Edits to a nanobody against an actinomycete carrier domain

The starting design was a 115-residue nanobody, set mainly by its CDR2 against a largely helical patch of a carrier domain-containing protein from Actinomycetes. Every structure and binding effect described here is a computational prediction, with nothing measured.

Target: MTHPDPAPRPELVALVRQAWAEVLDTDEDAVPLETGFFEAGGNSMLLVLLGDVLGDTAGTPLDPVELFQHSTVRAQAGLLAEVEQGAQPHA

Starting design: QVQLVESGGGLVQAGGSLRLSCAASGFTLSDYDAYWYRQAPGKEREWVAAIIVLFNMAEYADSVKGRFTISRDNAKNTVYLQMNSLKPEDTAVYYCYVDDDDDYWGQGTQVTVSA

Modelled complex:
């Protein structure tokens, strides 16, 4: 019955949005929250860079395949939330 | 000289299928991400699908998921869009696009889906 977390924390969304702005070389306010990275002007080289930026911020490497499959700002914020929890809560 | 040439468009009844081709010359297509866009009359150009060089994986707009498949034949330097279960809403000019320094676009191929 219970499934993954609801909407990710606003600070994680903001963090991903800022990374997109840096990678896409645009204003953070112009970064859409629900548009896919490739639809928003991204490409494979920029996706690798995005993974590096997010990985540095999150303190752990991020798999580019996961970023591709979770292609929106909100989806990637959700991915970061899962990475922080290490796939399950810790004591 | 860099060139993208789309082909395979035409008139088809709803529920039918078409396969679009985008032949590239002047560069190696597999070095770059390739995209299909479409534009209906009076509308802005809309992203349809991408095949990315990273892991040779594909992504699709929600409106075409499960019906369209993008693929690539590196030996022919060509990207394809297989369109199944076509709907009148899919009527548009379809463009091939490669994100390179100069942003290469094809000339487009018309797809018309009749009710």
């Amino acid at each position: 019955m219970t499934h993954p977390d609801p909407a990710p924390r606003p600070e994680l969304v903001a963090l991903v949005r800022q990374a997109w702005a840096e990678v896409l070389d645009t204003d953070e306010d112009a970064v859409p929250l629900e548009t896919g990275f490739f639809e928003a002007g991204g490409n494979s080289m920029l996706l690798v860079l995005l993974g590096d930026v997010l990985g540095d911020t999150a303190g752990t490497p991020l798999d580019p395949v996961e970023l591709f499959q979770h292609s929106t700002v909100r989806a990637q914020a959700g991915l970061l939330a899962e990475v922080e929890q290490g796939a399950q809560p810790h004591a | 000289q860099v060139q993208l040439v789309e082909s395979g468009g035409g008139l088809v009844q709803a529920g039918g299928s078409l396969r679009l081709s985008c032949a590239a010359s002047g560069f190696t297509l597999s070095d770059y991400d390739a995209y299909w866009y479409r534009q209906a009359p009076g509308k802005e150009r809309e992203w349809v699908a991408a095949i990315i060089v990273l892991f040779n994986m594909a992504e699709y707009a929600d409106s075409v998921k499960g019906r369209f498949t993008i693929s690539r034949d590196n030996a022919k330097n060509t990207v394809y869009l297989q369109m199944n279960s076509l709907k009148p809403e899919d009527t548009a000019v379809y463009y091939c696009y490669v994100d390179d320094d100069d942003d290469y676009w094809g000339q487009g191929t018309q797809v018309t889906v009749s009710a």

Numbering is sequential along each chain and follows no antibody scheme. In CDR2, Ile52 lay against the target's Phe38 and Phe68, Leu54 against Val48, Phe55 against Pro64 and Val65, and Met57 against Val65, Phe68 and Gln69. Glu59 touched Phe68 and hydrogen-bonded to Ser71. The binder's Asp33 and Leu54 backbone hydrogen-bonded to the target's Ser44, Tyr35 to the Gly42 backbone, and Asp99 to Asn43. Tyr35 also touched Phe38, and framework Trp47 rested on the target's Glu39. Each mutant was made from the best design so far, called the template, and compared with it.

The M57D/E59Q substitution in CDR2 greatly enhanced predicted affinity. Asp57 kept only the target's Phe68 among methionine's partners. Gln59 gave up the Ser71 hydrogen bond, but bonded to the Phe68 backbone and lay against both Phe38 and Phe68. An amide can donate a hydrogen bond to a backbone carbonyl, as a carboxylate cannot, which may explain the gain, although neither edit was tested alone. This mutant became the template.

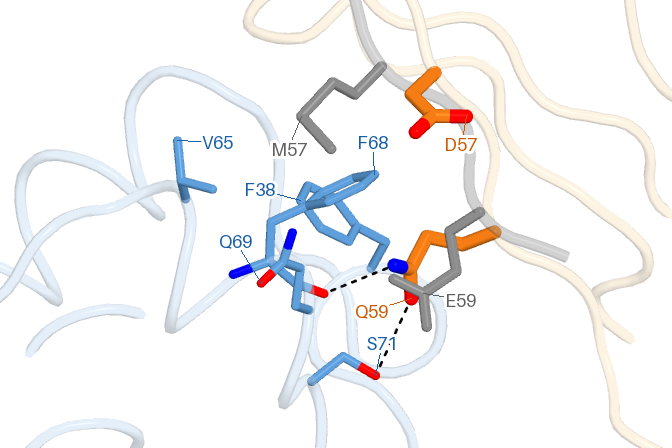
M57D/E59Q beside the target's Phe38, Val65, Phe68, Gln69 and Ser71, with old side chains gray, new ones orange and target residues blue. The close-ups each come from a single predicted structure, whose polar contacts are dashed; the discussion ignores those that don't recur across predictions.

The D33I/I52N form of the binder was predicted to grip the target less tightly. In CDR1, Ile33 touched the target's Ser44 and Phe68 but could not make aspartate's hydrogen bonds to Ser44. Asn52 kept Phe68 and lost Phe38. The pose shifted, and the binder's Tyr35 traded its bond to Gly42 for one to the Ser44 backbone. Exchanging polar and nonpolar character probably mismatched both sites.

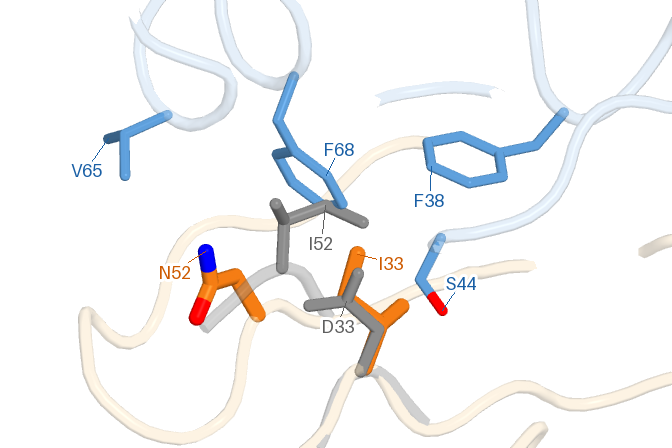
D33I/I52N with the target's Phe38, Ser44, Val65 and Phe68, the old binder laid onto the new pose.

Following D33R/D57G, the target was expected to be bound worse than by the template. The binder took a different pose, in which Arg33 formed a salt bridge with the target's Glu84 but also sat against the like-charged Arg9. Gly57 had no consistent partner. The salt bridge apparently did not repay the loss of the contacts with Ser44 and Phe68.

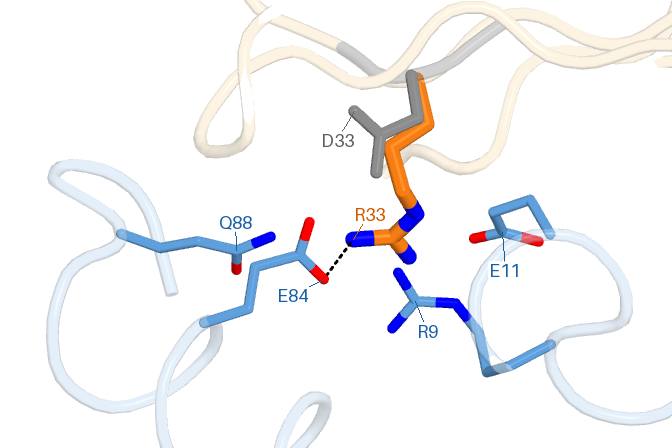
D33R with the target's Arg9, Glu11, Glu84 and Gln88, the old binder laid onto the new pose.

Next to the template, the F55I variant bound better in the model. Isoleucine retained the target's Leu47, Val65 and Phe68, giving up only Pro64. Nearby, the binder's Ile52 gained contact with Ser44, and Leu54 with Leu47. A smaller side chain that was still hydrophobic may have let CDR2 settle closer. The edit was carried forward.

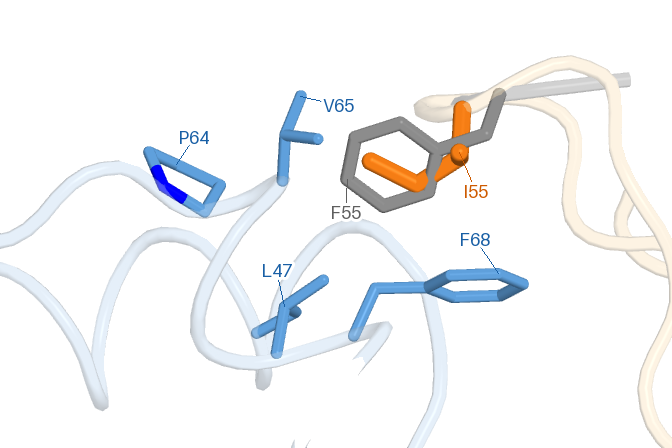
F55I among the target's Leu47, Pro64, Val65 and Phe68.

The I52P/I55G change seemed to hurt predicted binding badly, leaving no reliable placement on the target. The two isoleucines had covered the target's Phe38, Ser44, Leu47, Val65 and Phe68. Glycine offers no side chain to that mostly hydrophobic surface, and proline may have distorted the loop.

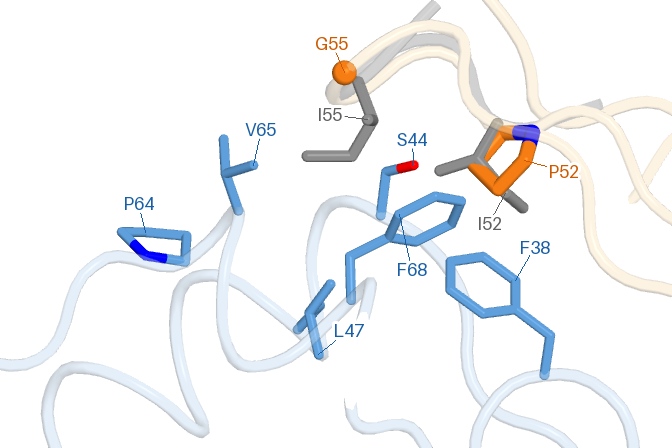
I52P/I55G with the target's Phe38, Ser44, Leu47, Pro64, Val65 and Phe68.

The D57L/Q59E substitution sharply reduced predicted affinity, and the complex could not be modelled with confidence. It largely reversed the first mutant, restoring a hydrophobic residue at 57 and an acid at 59. Losing the amide's bond to the target's Phe68 backbone was a plausible cause, though Leu57 may have contributed.

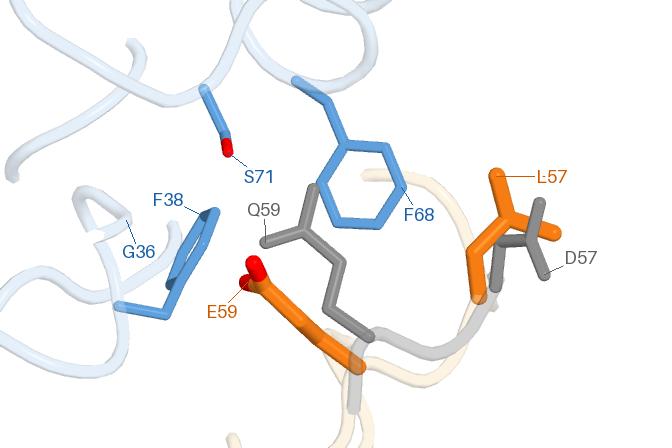
D57L/Q59E near the target's Gly36, Phe38, Phe68 and Ser71.

The I52L/I55M form was computed to grip the target far less tightly, with no dependable pose. Both edits preserved hydrophobicity but removed branching next to the backbone. The surface around the target's Phe38, Leu47 and Phe68 may therefore select for shape, though no new contacts were available to show which edit mattered.

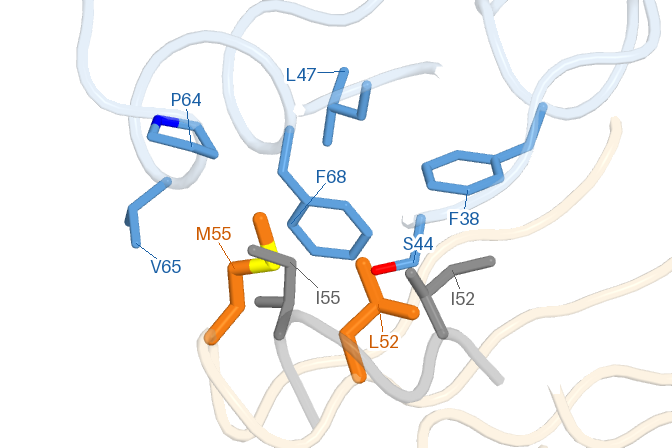
I52L/I55M with the target's Phe38, Ser44, Leu47, Pro64, Val65 and Phe68.

Following L54R, the target was predicted to be bound much worse, and the binder's position became uncertain. Leucine had lain against the target's Ser44, Leu47 and Val48 while its backbone bonded to Ser44. This single edit suggested that the uncharged patch could not accommodate a long, charged side chain.

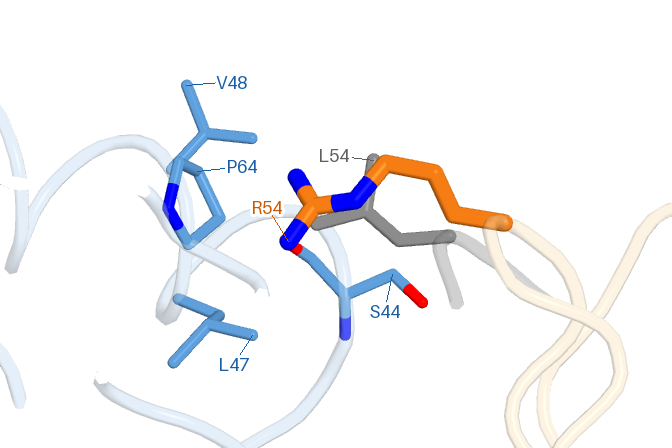
L54R with the target's Ser44, Leu47, Val48 and Pro64, the variant laid onto the earlier design's pose.

Next to the template, the I52G/D99I variant bound far worse in the model. Gly52 lost the target's Phe38 and Phe68 and only grazed Ser44. In CDR3, Ile99 merely brushed Asn43, to which aspartate had hydrogen-bonded. The binder's Asp33, Tyr35 and Ala50 gained contact with Phe38, but Leu54 and Ile55 lost Leu47, as though the binder had leaned into the gap left at 52.

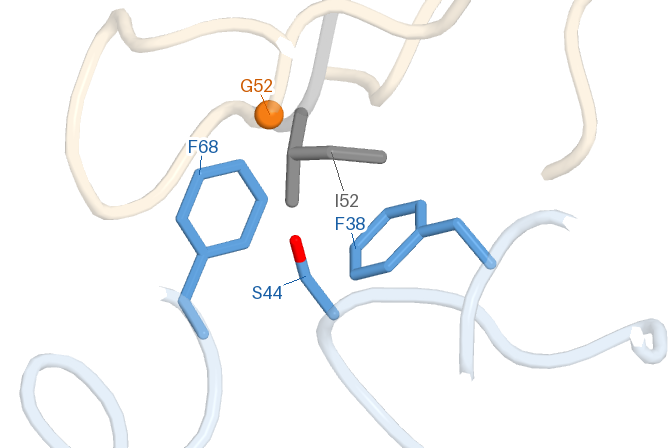
I52G beside the target's Phe38, Ser44 and Phe68.

The I52W change seemed to hurt modelled binding severely, and no trustworthy pose emerged. Isoleucine had fitted among the target's Phe38, Ser44 and Phe68. Tryptophan was probably too bulky for that space, however well aromatic neighbours might otherwise suit it.

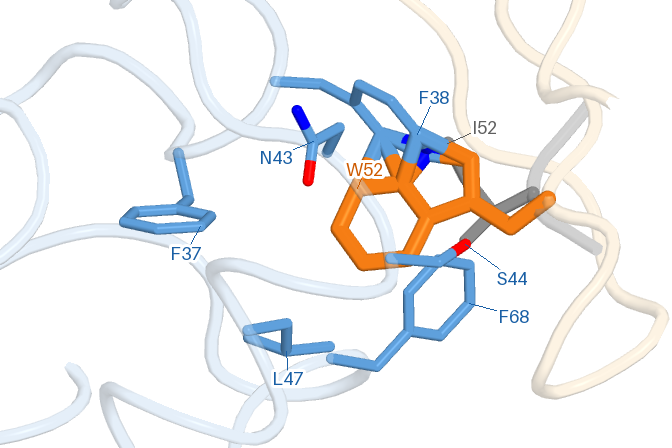
I52W with the target's Phe37, Phe38, Asn43, Ser44, Leu47 and Phe68.

The Y35F/Q59R substitution greatly reduced predicted affinity and left the docking unresolved. Phe35 in CDR1 lacked the hydroxyl that had evidently bonded to the target's Gly42 backbone. Arg59 put a longer, charged group where glutamine had fitted against Phe38 and Phe68. Either could have been responsible.

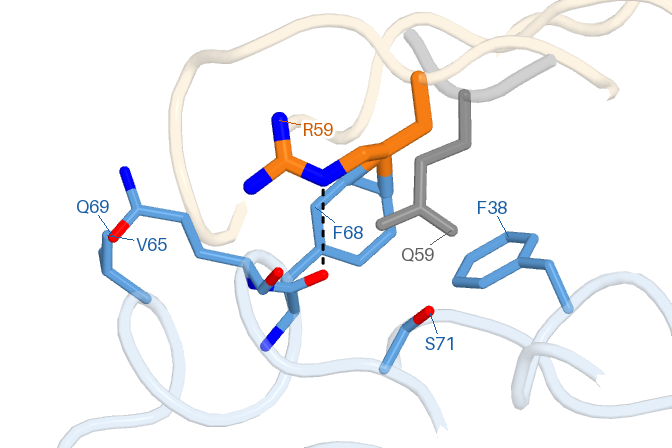
Q59R near the target's Phe38, Val65, Phe68, Gln69 and Ser71.

The D33F form was expected to grip the target less tightly. The ring reached the target's Phe38, Ser44, Leu47 and Phe68, but aspartate's hydrogen bonds to Ser44 disappeared. As the pose shifted, the binder's Ile52 lost Phe38 and Ser44, and Tyr35 again moved its bond from Gly42 to Ser44. Broader hydrophobic contact was apparently a poor exchange for a polar anchor.

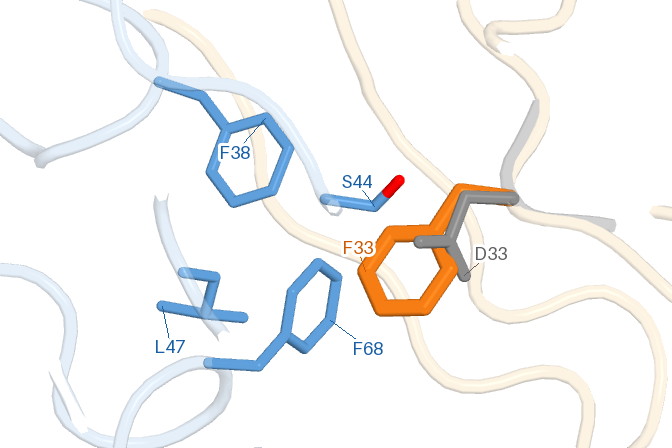
D33F with the target's Phe38, Ser44, Leu47 and Phe68, the old binder laid onto the new pose.

Following L54M/I55F, the target was predicted to be bound worse. Met54 kept only the target's Val48 and lost the backbone bond to Ser44, while Phe55 regained Pro64. The binder's Asp33 and Tyr35 lost their bonds to the target backbone, and its Asp62 made a backbone hydrogen bond to Glu39 at the price of bringing like charges together. The result agreed with the earlier preference for isoleucine at 55, leaving methionine's share unclear.

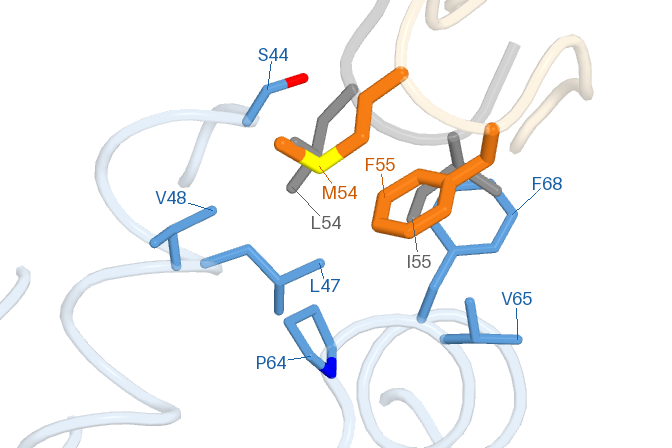
L54M/I55F with the target's Ser44, Leu47, Val48, Pro64, Val65 and Phe68.

Next to the template, the L54I/D57M variant was computed to bind far worse and found no convincing pose. It altered the branching of the side chain against the target's Leu47 and Val48, and put methionine back beside Phe68. The earlier contacts did not explain so large a loss.

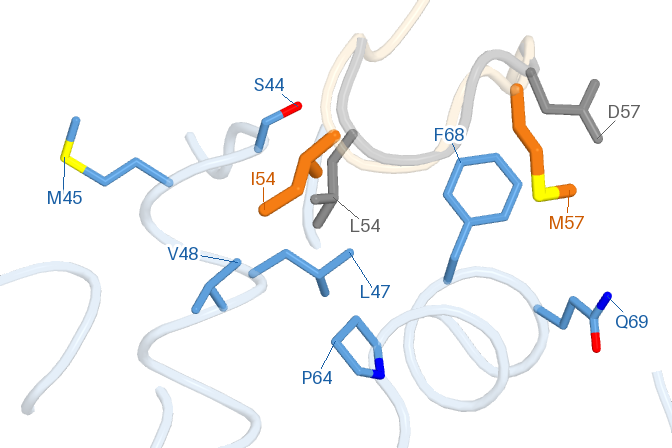
L54I/D57M with the target's Ser44, Met45, Leu47, Val48, Pro64, Phe68 and Gln69, the variant laid onto the earlier design's pose.

The I55D/D57F change seemed to hurt predicted binding greatly. Asp55 held none of isoleucine's contacts with the target's Leu47, Val65 and Phe68, although Phe57 reached the latter two. The binder's Leu54 moved toward Pro64 and Val65, and both it and Ile52 lost Ser44. A carboxylate facing hydrophobic residues probably helped displace the loop.

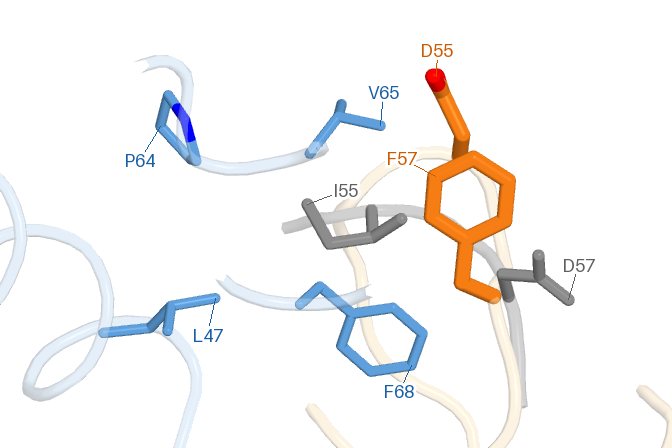
I55D/D57F with the target's Leu47, Pro64, Val65 and Phe68.

The V53F/L54I substitution enhanced predicted affinity. Phe53, like valine, met the target only through a backbone hydrogen bond to Ser44. Ile54 kept its own bond to Ser44 and its contacts with Ser44 and Leu47, but lost Val48. These contacts did not account for the gain. Ile54 was evidently acceptable here, which cast suspicion on Met57 in the L54I/D57M mutant, unless Phe53 was compensating. Both edits entered the template.

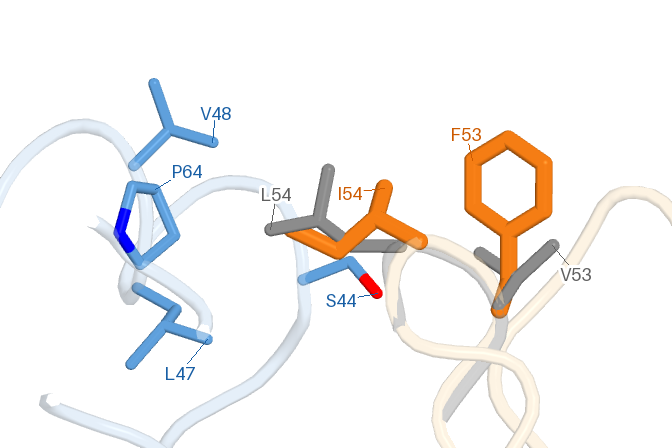
V53F/L54I beside the target's Ser44, Leu47, Val48 and Pro64.

The Q59Y/D99S form was predicted to grip the target much less tightly, with no well-defined binding position. Tyrosine replaced the amide that had bonded to the target's Phe68 backbone, and serine may have been too short to reach Asn43 as aspartate had. The two effects could not be separated.

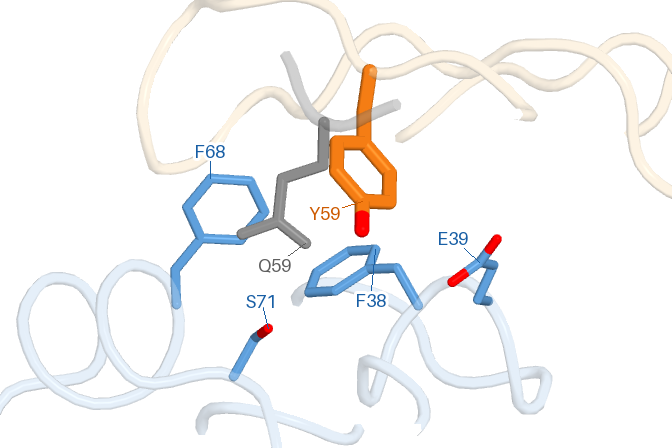
Q59Y near the target's Phe38, Glu39, Phe68 and Ser71.

The best design overall carried V53F/L54I/F55I/M57D/E59Q, all in CDR2. It was predicted to bind far better than the starting design, with moderate confidence in the modelled interface.

Best design: QVQLVESGGGLVQAGGSLRLSCAASGFTLSDYDAYWYRQAPGKEREWVAAIIFIINDAQYADSVKGRFTISRDNAKNTVYLQMNSLKPEDTAVYYCYVDDDDDYWGQGTQVTVSA

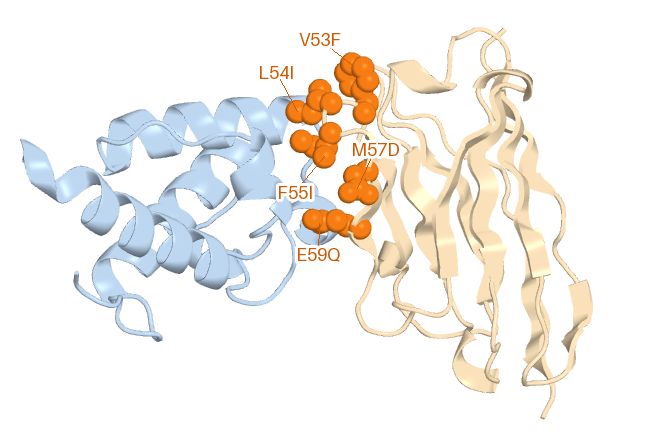
The whole final complex, with the target pale blue, the binder pale orange and side chains that differ from the start as orange spheres.

The predictions favored a compact hydrophobic CDR2 over the target's Phe38, Leu47, Val65 and Phe68, with isoleucine at binder positions 52 and 55 and isoleucine or leucine at 54. Around it they favored polar anchors: Asp33 and the backbone of 53 and 54 to the target's Ser44, Tyr35 to Gly42, Asp99 to Asn43, and Gln59 to the Phe68 backbone. Asp57 and Phe53 belonged to improved mutants, but their support, like that for Tyr35, Gln59 and Asp99, came only from paired edits. The clearest things to avoid were a bulky ring at 52, arginine at 54, phenylalanine at 55, and trading Asp33's hydrogen bonds for hydrophobic contact. Paired edits also cautioned against glycine at 52 or 55, a charge at 55 or 59, and a hydrophobic side chain at 57.